The starting design was an antibody Fv, a heavy-chain and a light-chain variable domain, set against a mostly helical patch of an ester cyclase from Bacteroidota. All structures and binding outcomes here were computed, and none has been checked by experiment.

Target sequence: MDIASLNKTVVKRFNSAFMEKADLKVLPEIVADDFINHTAAKMVSSDVAGLIRFIEILHGGFSEIKVDIHEMIAEGDLVATRKTIHAVHTGMIFGHAPTGKAVTFSVMDFVKLRGGKYIAHWGQNNVMEVIGQL

Starting design: VH: EVQLVESGGGLVQPGGSLRLSCAASGFTSNINDIHWVRQAPGKGLEWVAYIYIEVGDADYADSVKGRFTISADTSKNTAYLQMNSLRAEDTAVYYCSRRAFLDGGGLAFAYWGQGTLVTVSS VL: DIQMTQSPSSLSASVGDRVTITCRASQAIYDFLAWYQQKPGKAPKLLIYAASNLQSGVPSRFSGSGSGTDFTLTISSLQPEDFATYYCQSTYYHYTFGQGTKVEIK

The two are predicted to dock like this:
């Protein structure tokens, strides 16, 4: 199995274990200590702590979180993903009391990996726009 | 109002079993996680286990791995701690706790039950 | 597992004193650290989260500082109701508590 295929497997695991399930134990296995999210939201730091804070915020406000990966393209040490994140608004988030509404977040991102671990992330998404319309 | 209520404590002989319950109420939706924390008489706090209710993922402190199993019933908003092969050192007040999303960013154990006593004695 | 080492294990102080308690993590935990107060027969009460943020309803004489591995809880002017045991806790992984610091009246 080539490097690109192995890297795609890591990205799938990140989305299924971390994003969908909030399994923080996966992070030391698939995210490097020197990881940088170059497009981190203003409310979180750009490092692993920022990833953890983000997932805590997401799972605190939303339940039934499901990631649909639409495309995943790998070349060398980069993996690009176009995905949607589906959830239900069941908790307090940024002053919005639970509404019970189904929401969809659109995400496009790139991750760079070293030795099967994330070292960098760049992305664009509408998470804050969707939350602002609750 | 948010409440956590532990039950199921009691006196048991070494090698015996008990099942603790943590009932959560007053949350507007499914709870994300439940933790068990114990405190032996005159001693400090010891984290024991957690479960993420919706996803079913669980983990344990090394001191209880293989002997304790945490589970949940989402329809009842209740977590359970099955304690097997109990030892004298498991004697403690067992608290359940839940983390809360806190102002300014952060997640900490903001909700605690009042505890249930487990005594393991011959 | 992360080990949390609290210091001192106990101290005696008078009303009005400044009290400092330290907590050291065996590995970096960023700012994922909380401080709790516990009185006999009661559940712990959250004081500080994310190393330095004061929980709602907690008096401003309590403050926290630090990041990474070294953390401090400070009570700027000790009050009669502050005689209690204080615990730090990692909220990163394995949620380990420190051994506790008992603050007693001198």
């Amino acid at each position: 199995m080539d490097i690109a295929s192995l890297n795609k497997t890591v990205v799938k695991r990140f989305n299924s274990a971390f994003m969908e399930k909030a399994d923080l134990k996966v992070l030391p296995e698939i995210v490097a200590d020197d990881f940088i999210n170059h497009t981190a939201a203003k409310m979180v730091s750009s490092d692993v702590a920022g990833l953890i804070r983000f997932i805590e915020i997401l799972h605190g406000g939303f339940s039934e979180i499901k990631v649909d990966i639409h495309e995943m393209i790998a070349e060398g040490d980069l993996v690009a993903t176009r995905k949607t994140i589906h959830a239900v608004h069941t908790g307090m988030i940024f002053g919005h009391a639970p509404t019970g509404k189904a929401v969809t977040f659109s995400v496009m991102d790139f991750v760079k990996l070293r030795g099967g671990k994330y070292i960098a992330h760049w992305g664009q998404n509408n998470v804050m726009e969707v939350i602002g319309q609750l | 109002e948010v409440q956590l209520v532990e039950s199921g404590g009691g006196l048991v002989q070494p090698g015996g079993s008990l099942r603790l319950s943590c009932a959560a109420s007053g949350f507007t939706s499914n709870i994300n996680d439940i933790h068990w924390v114990r405190q032996a008489p005159g001693k400090g706090l010891e984290w024991v286990a957690y479960i993420y209710i919706e996803v079913g993922d669980a983990d344990y402190a090394d001191s209880v791995k293989g002997r304790f199993t945490i589970s949940a019933d989402t329809s009842k908003n209740t977590a359970y701690l099955q304690m097997n092969s109990l030892r004298a050192e498991d004697t403690a007040v067992y608290y359940c706790s839940r983390r809360a999303f806190l102002d300014g960013g952060g997640l900490a154990f903001a909700y605690w039950g009042q505890g249930t006593l487990v005594t393991v004695s011959s | 597992d992360i080990q949390m080492t609290q210091s001192p294990s106990s101290l005696s102080a008078s009303v009005g004193d400044r009290v400092t308690i330290t907590c050291r993590a065996s590995q970096a935990i960023y700012d994922f650290l909380a401080w709790y107060q516990q009185k006999p027969g009661k559940a712990p009460k959250l004081l500080i989260y994310a190393a330095s943020n004061l929980q709602s309803g907690v008096p401003s004489r309590f403050s926290g500082s630090g990041s990474g591995t070294d953390f401090t809880l400070t009570i700027s002017s000790l009050q009669p109701e502050d005689f209690a045991t204080y615990y730090c806790q990692s909220t990163y992984y394995h949620y380990t508590f420190g051994q506790g610091t008992k603050v007693e009246i001198k």

Residues are numbered sequentially along each chain, without an antibody numbering scheme. The light chain made most of the initial contacts. Its Y30, F32 and Y92 covered target A49, I52 and R53, its D31 formed a salt bridge with R53, and its Y93 lay against target L24, L27 and P28. Heavy-chain Y50 hydrogen-bonded to target K25, heavy-chain L107 rested on target E56, and heavy-chain D57 sat near another acid, target D23.

The first step was heavy-chain S29M, in CDR-H1, where the serine had no lasting contact with the target. Predicted affinity stayed about level with the starting design, which was kept. Methionine found no partner either, although light-chain Y93 picked up target K25. A side chain out of reach of the target probably had little to contribute.

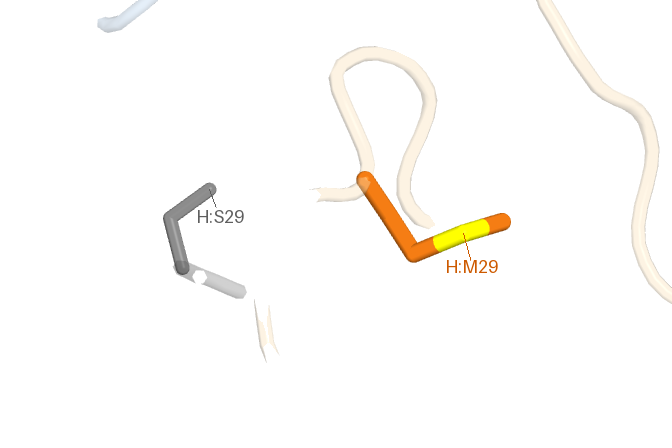
Heavy-chain S29M, with the old side chain in gray and the new one in orange; target residues, blue in these close-ups, are too distant to appear. In every panel, a dashed line is a polar contact in that particular model; the discussion ignores those that don't recur across predictions.

Light-chain D31R replaced the CDR-L1 aspartate that paired with target R53. The mutation was a large loss for predicted binding, and the variant could not be placed reliably on the target. The likely cause was charge reversal: an attraction became a repulsion between two arginines.

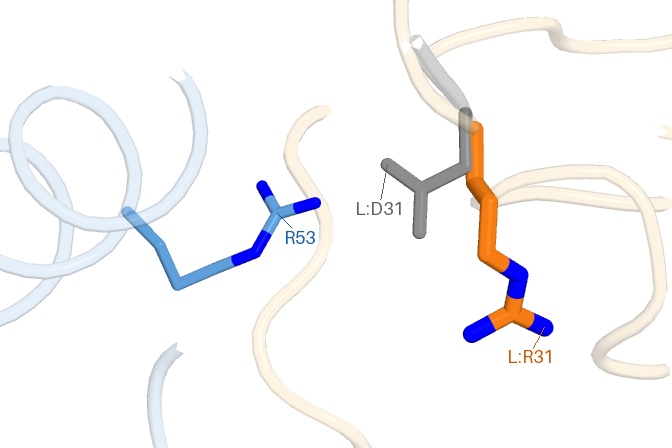
Light-chain D31R and target R53, with the variant overlaid on the earlier pose.

Heavy-chain D57P removed the CDR-H2 acid that lay close to target D23. The proline form was predicted to perform far worse than the best design so far, and its binding position was uncertain. Relieving a repulsion might have helped, but proline also restricts the backbone and lacks an amide hydrogen, so it may have distorted the loop.

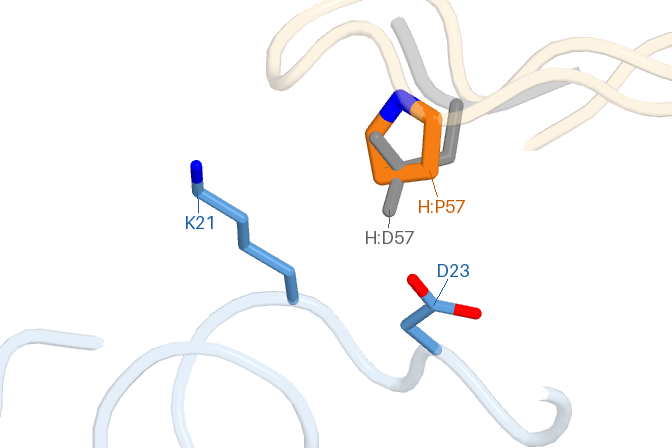
Heavy-chain D57P with target K21 and D23.

Heavy-chain Y50L/V55D changed two CDR-H2 residues: the tyrosine bonded to target K25 and a valine that only grazed target K21. The computed outcome was an improvement, and this became the best design so far. L50 made no persistent contact, while D55 formed a salt bridge with K21. Light-chain Y93 also traded target L24 for K25. Placing an acid beside a lysine plausibly helped, but neither mutation was tried alone, so the credit belongs to the pair.

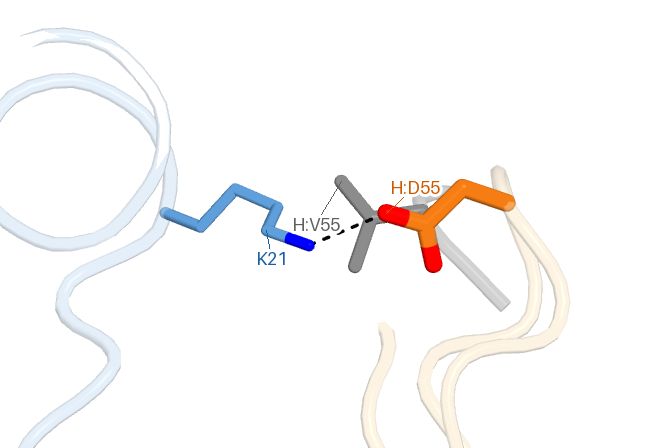
Heavy-chain V55D and target K21, with the old binder overlaid on the new pose.

Heavy-chain G104S added a small side chain to a CDR-H3 glycine that brushed target R53. In the prediction it looked like a wash, and the glycine stayed. Serine held no regular contact, suggesting that there was room for it but nothing useful to reach.

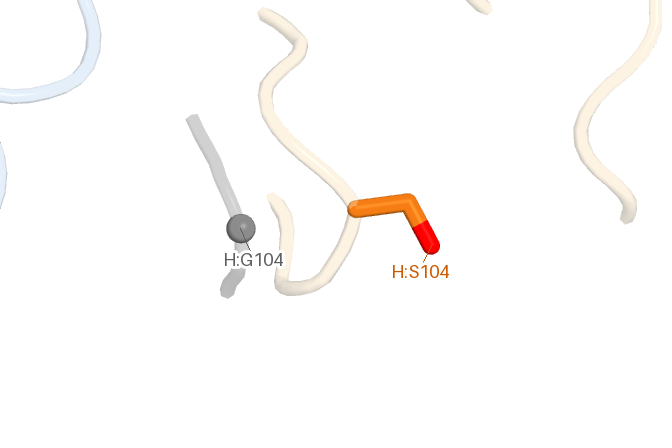
Heavy-chain G104S, with no target residue near enough to draw.

Light-chain Y30M/F32W altered two CDR-L1 aromatics. The tyrosine had been lying on target V48 and A49, and the phenylalanine on A49 and I52. The prediction was a steep loss of affinity, with no dependable arrangement of the complex. Methionine gave up a flat ring and tryptophan demanded more space; either could have spoiled the fit against this nonpolar helix surface.

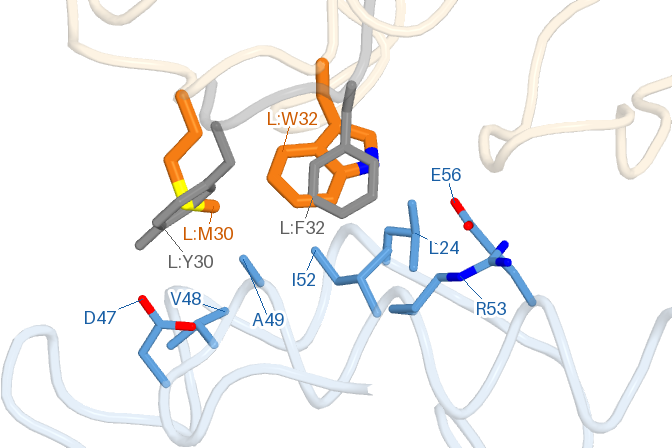
Light-chain Y30M/F32W with target L24, D47, V48, A49, I52, R53 and E56.

Light-chain Y93L replaced the CDR-L3 tyrosine, which by then leaned on target K25. Predicted affinity improved over the best design so far, and the mutation was carried forward. Leucine settled against target L24 and P28. A smaller, wholly nonpolar side chain apparently suited these hydrophobic residues better than a long ring tipped with a hydroxyl.

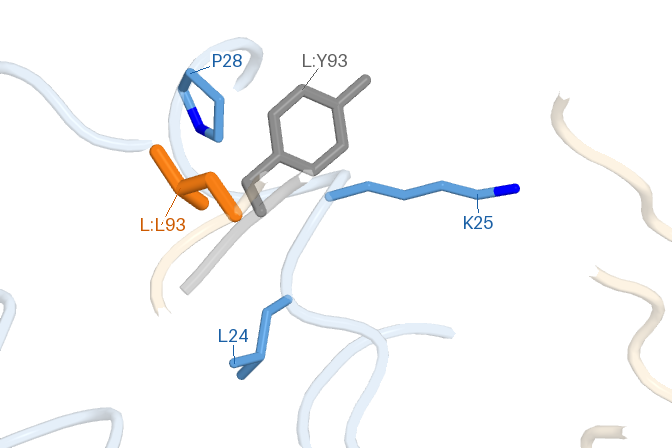
Light-chain Y93L with target L24, K25 and P28.

Heavy-chain G106S changed a CDR-H3 glycine that made a backbone hydrogen bond with target E56. It was a major loss for modelled binding and was dropped. The serine hydrogen-bonded to target R53, but the bond to E56 was gone. Glycine can approach closely and adopt backbone angles that other residues resist, and this site may have needed those properties.

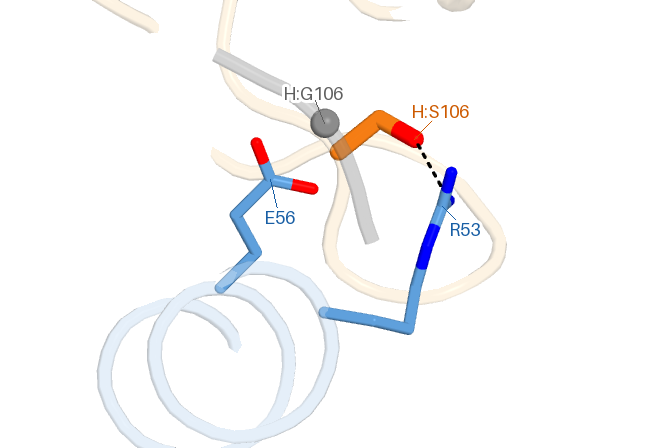
Heavy-chain G106S with target R53 and E56.

Heavy-chain L107I exchanged the CDR-H3 leucine resting on target E56 for its isomer. This form was predicted to perform far better than the best design so far and took its place. Isoleucine still lay on E56, and the differences appeared elsewhere. Heavy-chain Y52 met target K21, heavy-chain E54 formed a salt bridge with target K66, and heavy-chain R99 hydrogen-bonded to the K21 backbone, while heavy-chain F101 left target G60. Isoleucine branches closer to the backbone, which may have shaped the loop so that the heavy chain seated better.

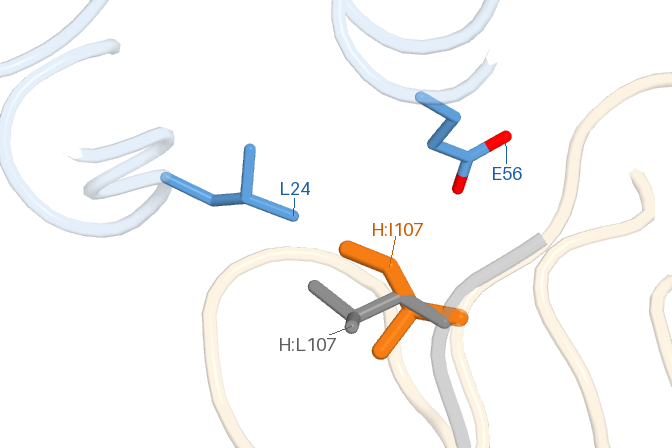
Heavy-chain L107I with target L24 and E56.

Heavy-chain G106N returned to the glycine whose backbone bonded to target E56. The expected effect on target engagement was a large loss, so it was not kept. Like serine, asparagine bonded to target R53 instead, and the binder shifted. Heavy-chain N30 reached target T90, but heavy-chain Y52 came away from target K21 and D23, and heavy-chain E54 lost target K66. The new hydrogen bonds seemed poor compensation for the old seating.

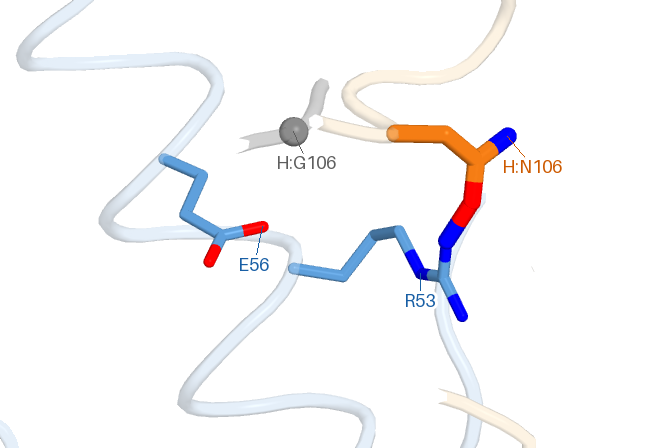
Heavy-chain G106N with target R53 and E56.

Heavy-chain I107K put a positive charge in place of the isoleucine lying on target E56. In the model, the mutant looked far weaker, and isoleucine stayed. Lysine touched E56 without forming a salt bridge. Heavy-chain F101 regained target G60, but heavy-chain Y52 and E54 lost their holds on target K21, D23 and K66. The position apparently called for a compact hydrophobic shape, despite the neighboring acid.

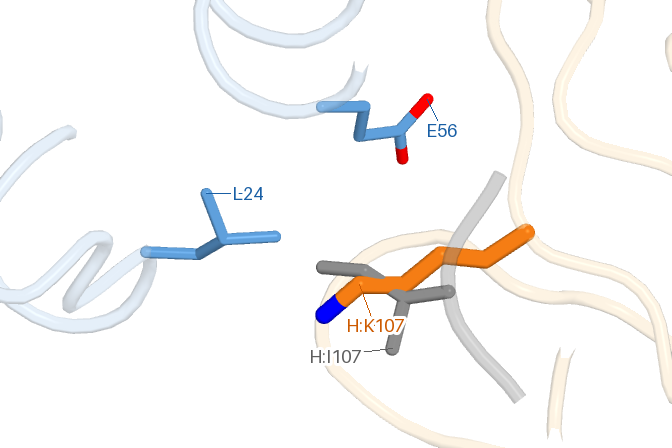
Heavy-chain I107K with target L24 and E56.

Heavy-chain D103T/G105P changed two CDR-H3 residues. The aspartate had rested against target M92, and the glycine had skimmed target R53, E56 and I57. The predicted outcome was a severe loss of affinity, and no trustworthy binding position emerged. Proline may have forced a different loop shape, or threonine may have disturbed the contact with M92; this step could not separate the two.

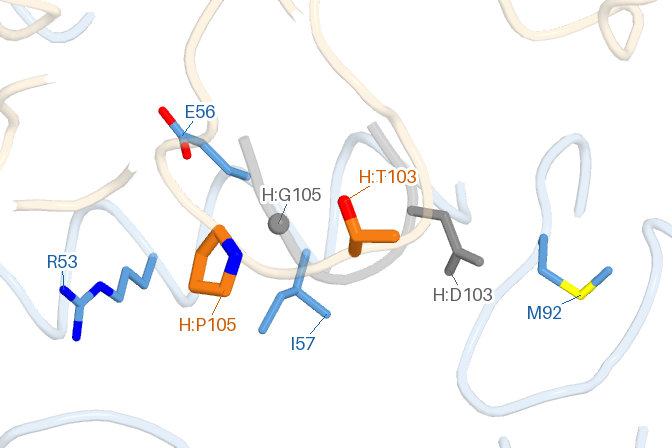
Heavy-chain D103T/G105P with target R53, E56, I57 and M92.

Heavy-chain S29E revisited the CDR-H1 serine, which now touched target T90. Computed affinity was about the same as in the best design so far, and serine was retained. Glutamate reached both target S63 and T90, while heavy-chain D103 lost target M92. Together with the methionine result, this suggested a tolerant position at the rim of the interface.

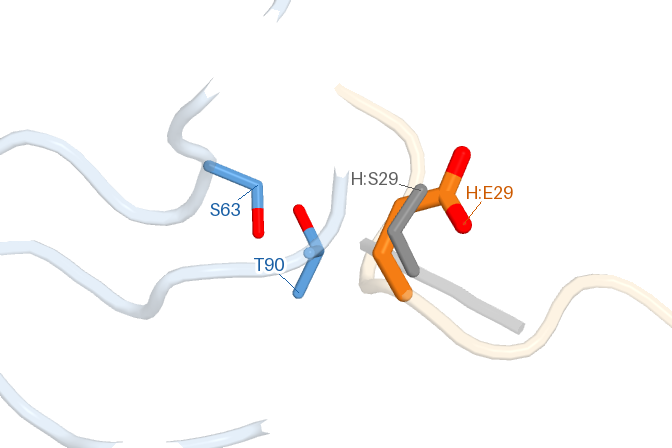
Heavy-chain S29E with target S63 and T90.

Heavy-chain G106P placed a rigid ring at the glycine bonded to target E56. It was a large loss for predicted binding and was discarded. Proline lay against E56 without the backbone hydrogen bond, and the binder moved. Heavy-chain N30 and I31 reached target T90 and H59, respectively, while heavy-chain Y52 and E54 again lost target K21, D23 and K66. Serine, asparagine and proline had all forfeited the same bond, which pointed to a need for glycine itself.

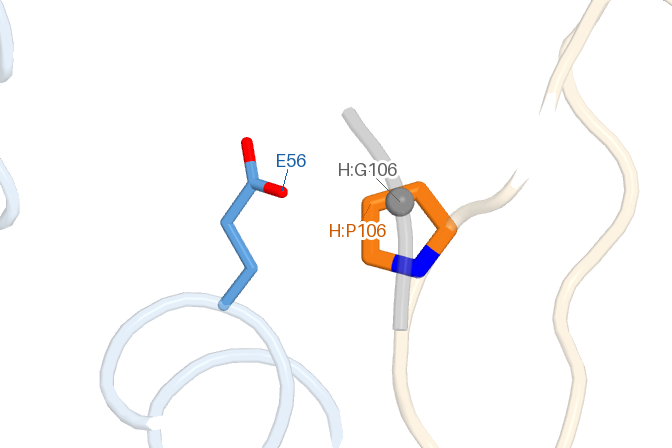
Heavy-chain G106P with target E56.

Heavy-chain Y52L was combined with light-chain Y92W. The first tyrosine had covered target K21 and D23, and the second target I52. This form was predicted to perform worse than the best design so far and was not adopted. Tryptophan spread across target V48, A49 and I52, but leucine kept only D23, and heavy-chain D55 and D57 both lost salt bridges to K21. The heavy-chain ring may have held that lysine in place for the acids, although neither mutation was isolated.

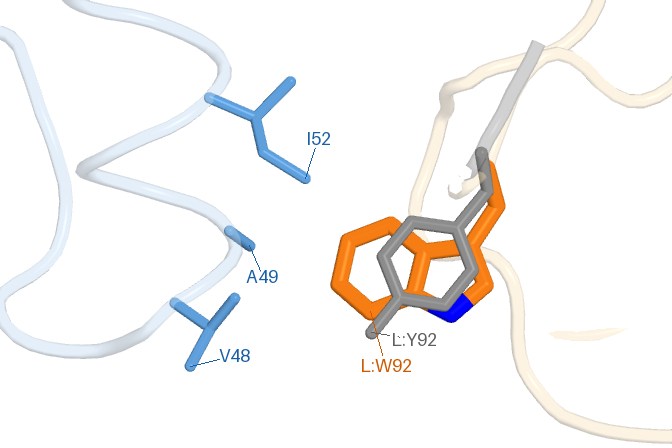
Light-chain Y92W with target V48, A49 and I52.

The best design overall carried heavy-chain Y50L/V55D/L107I and light-chain Y93L. Its interface was modelled with confidence, and it was predicted to bind far better than the start.

Final design: VH: EVQLVESGGGLVQPGGSLRLSCAASGFTSNINDIHWVRQAPGKGLEWVALIYIEDGDADYADSVKGRFTISADTSKNTAYLQMNSLRAEDTAVYYCSRRAFLDGGGIAFAYWGQGTLVTVSS VL: DIQMTQSPSSLSASVGDRVTITCRASQAIYDFLAWYQQKPGKAPKLLIYAASNLQSGVPSRFSGSGSGTDFTLTISSLQPEDFATYYCQSTYLHYTFGQGTKVEIK

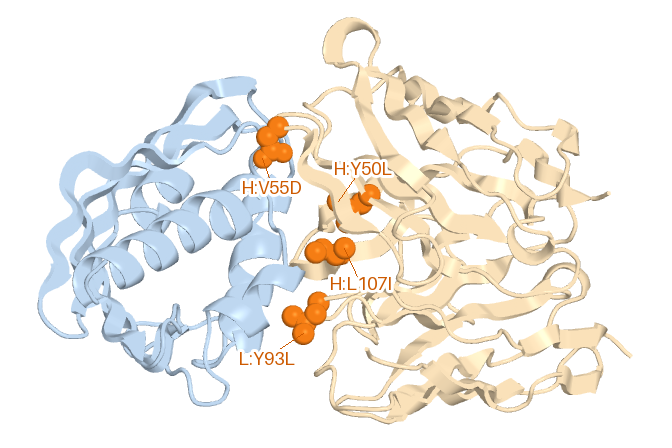
The final complex, with the target in pale blue, the binder in pale orange and the side chains that differ from the start as orange spheres.

For this target, the predictions favored acids facing its basic residues: light-chain D31 at R53, heavy-chain D55 and D57 at K21, and heavy-chain E54 at K66. Heavy-chain Y52 and R99 completed the contacts around K21. The target's nonpolar surfaces suited aromatics at light-chain 30, 32 and 92, over V48, A49 and I52, and leucine at light-chain 93, against L24, L27 and P28. Beside target E56, the preference was for glycine at heavy-chain 106 and isoleucine at 107, with heavy-chain F101 also lying on that residue. Heavy-chain 29 and 104 tolerated the changes tried but offered no gain.

The predictions argued against a positive charge at light-chain 31 or heavy-chain 107, proline at heavy-chain 57, and replacing the glycine at heavy-chain 106. The paired changes at light-chain 30 and 32, at heavy-chain 103 and 105, and at heavy-chain 52 with light-chain 92 were also disfavored. New local contacts did not make up for losing the heavy-chain hold on target K21.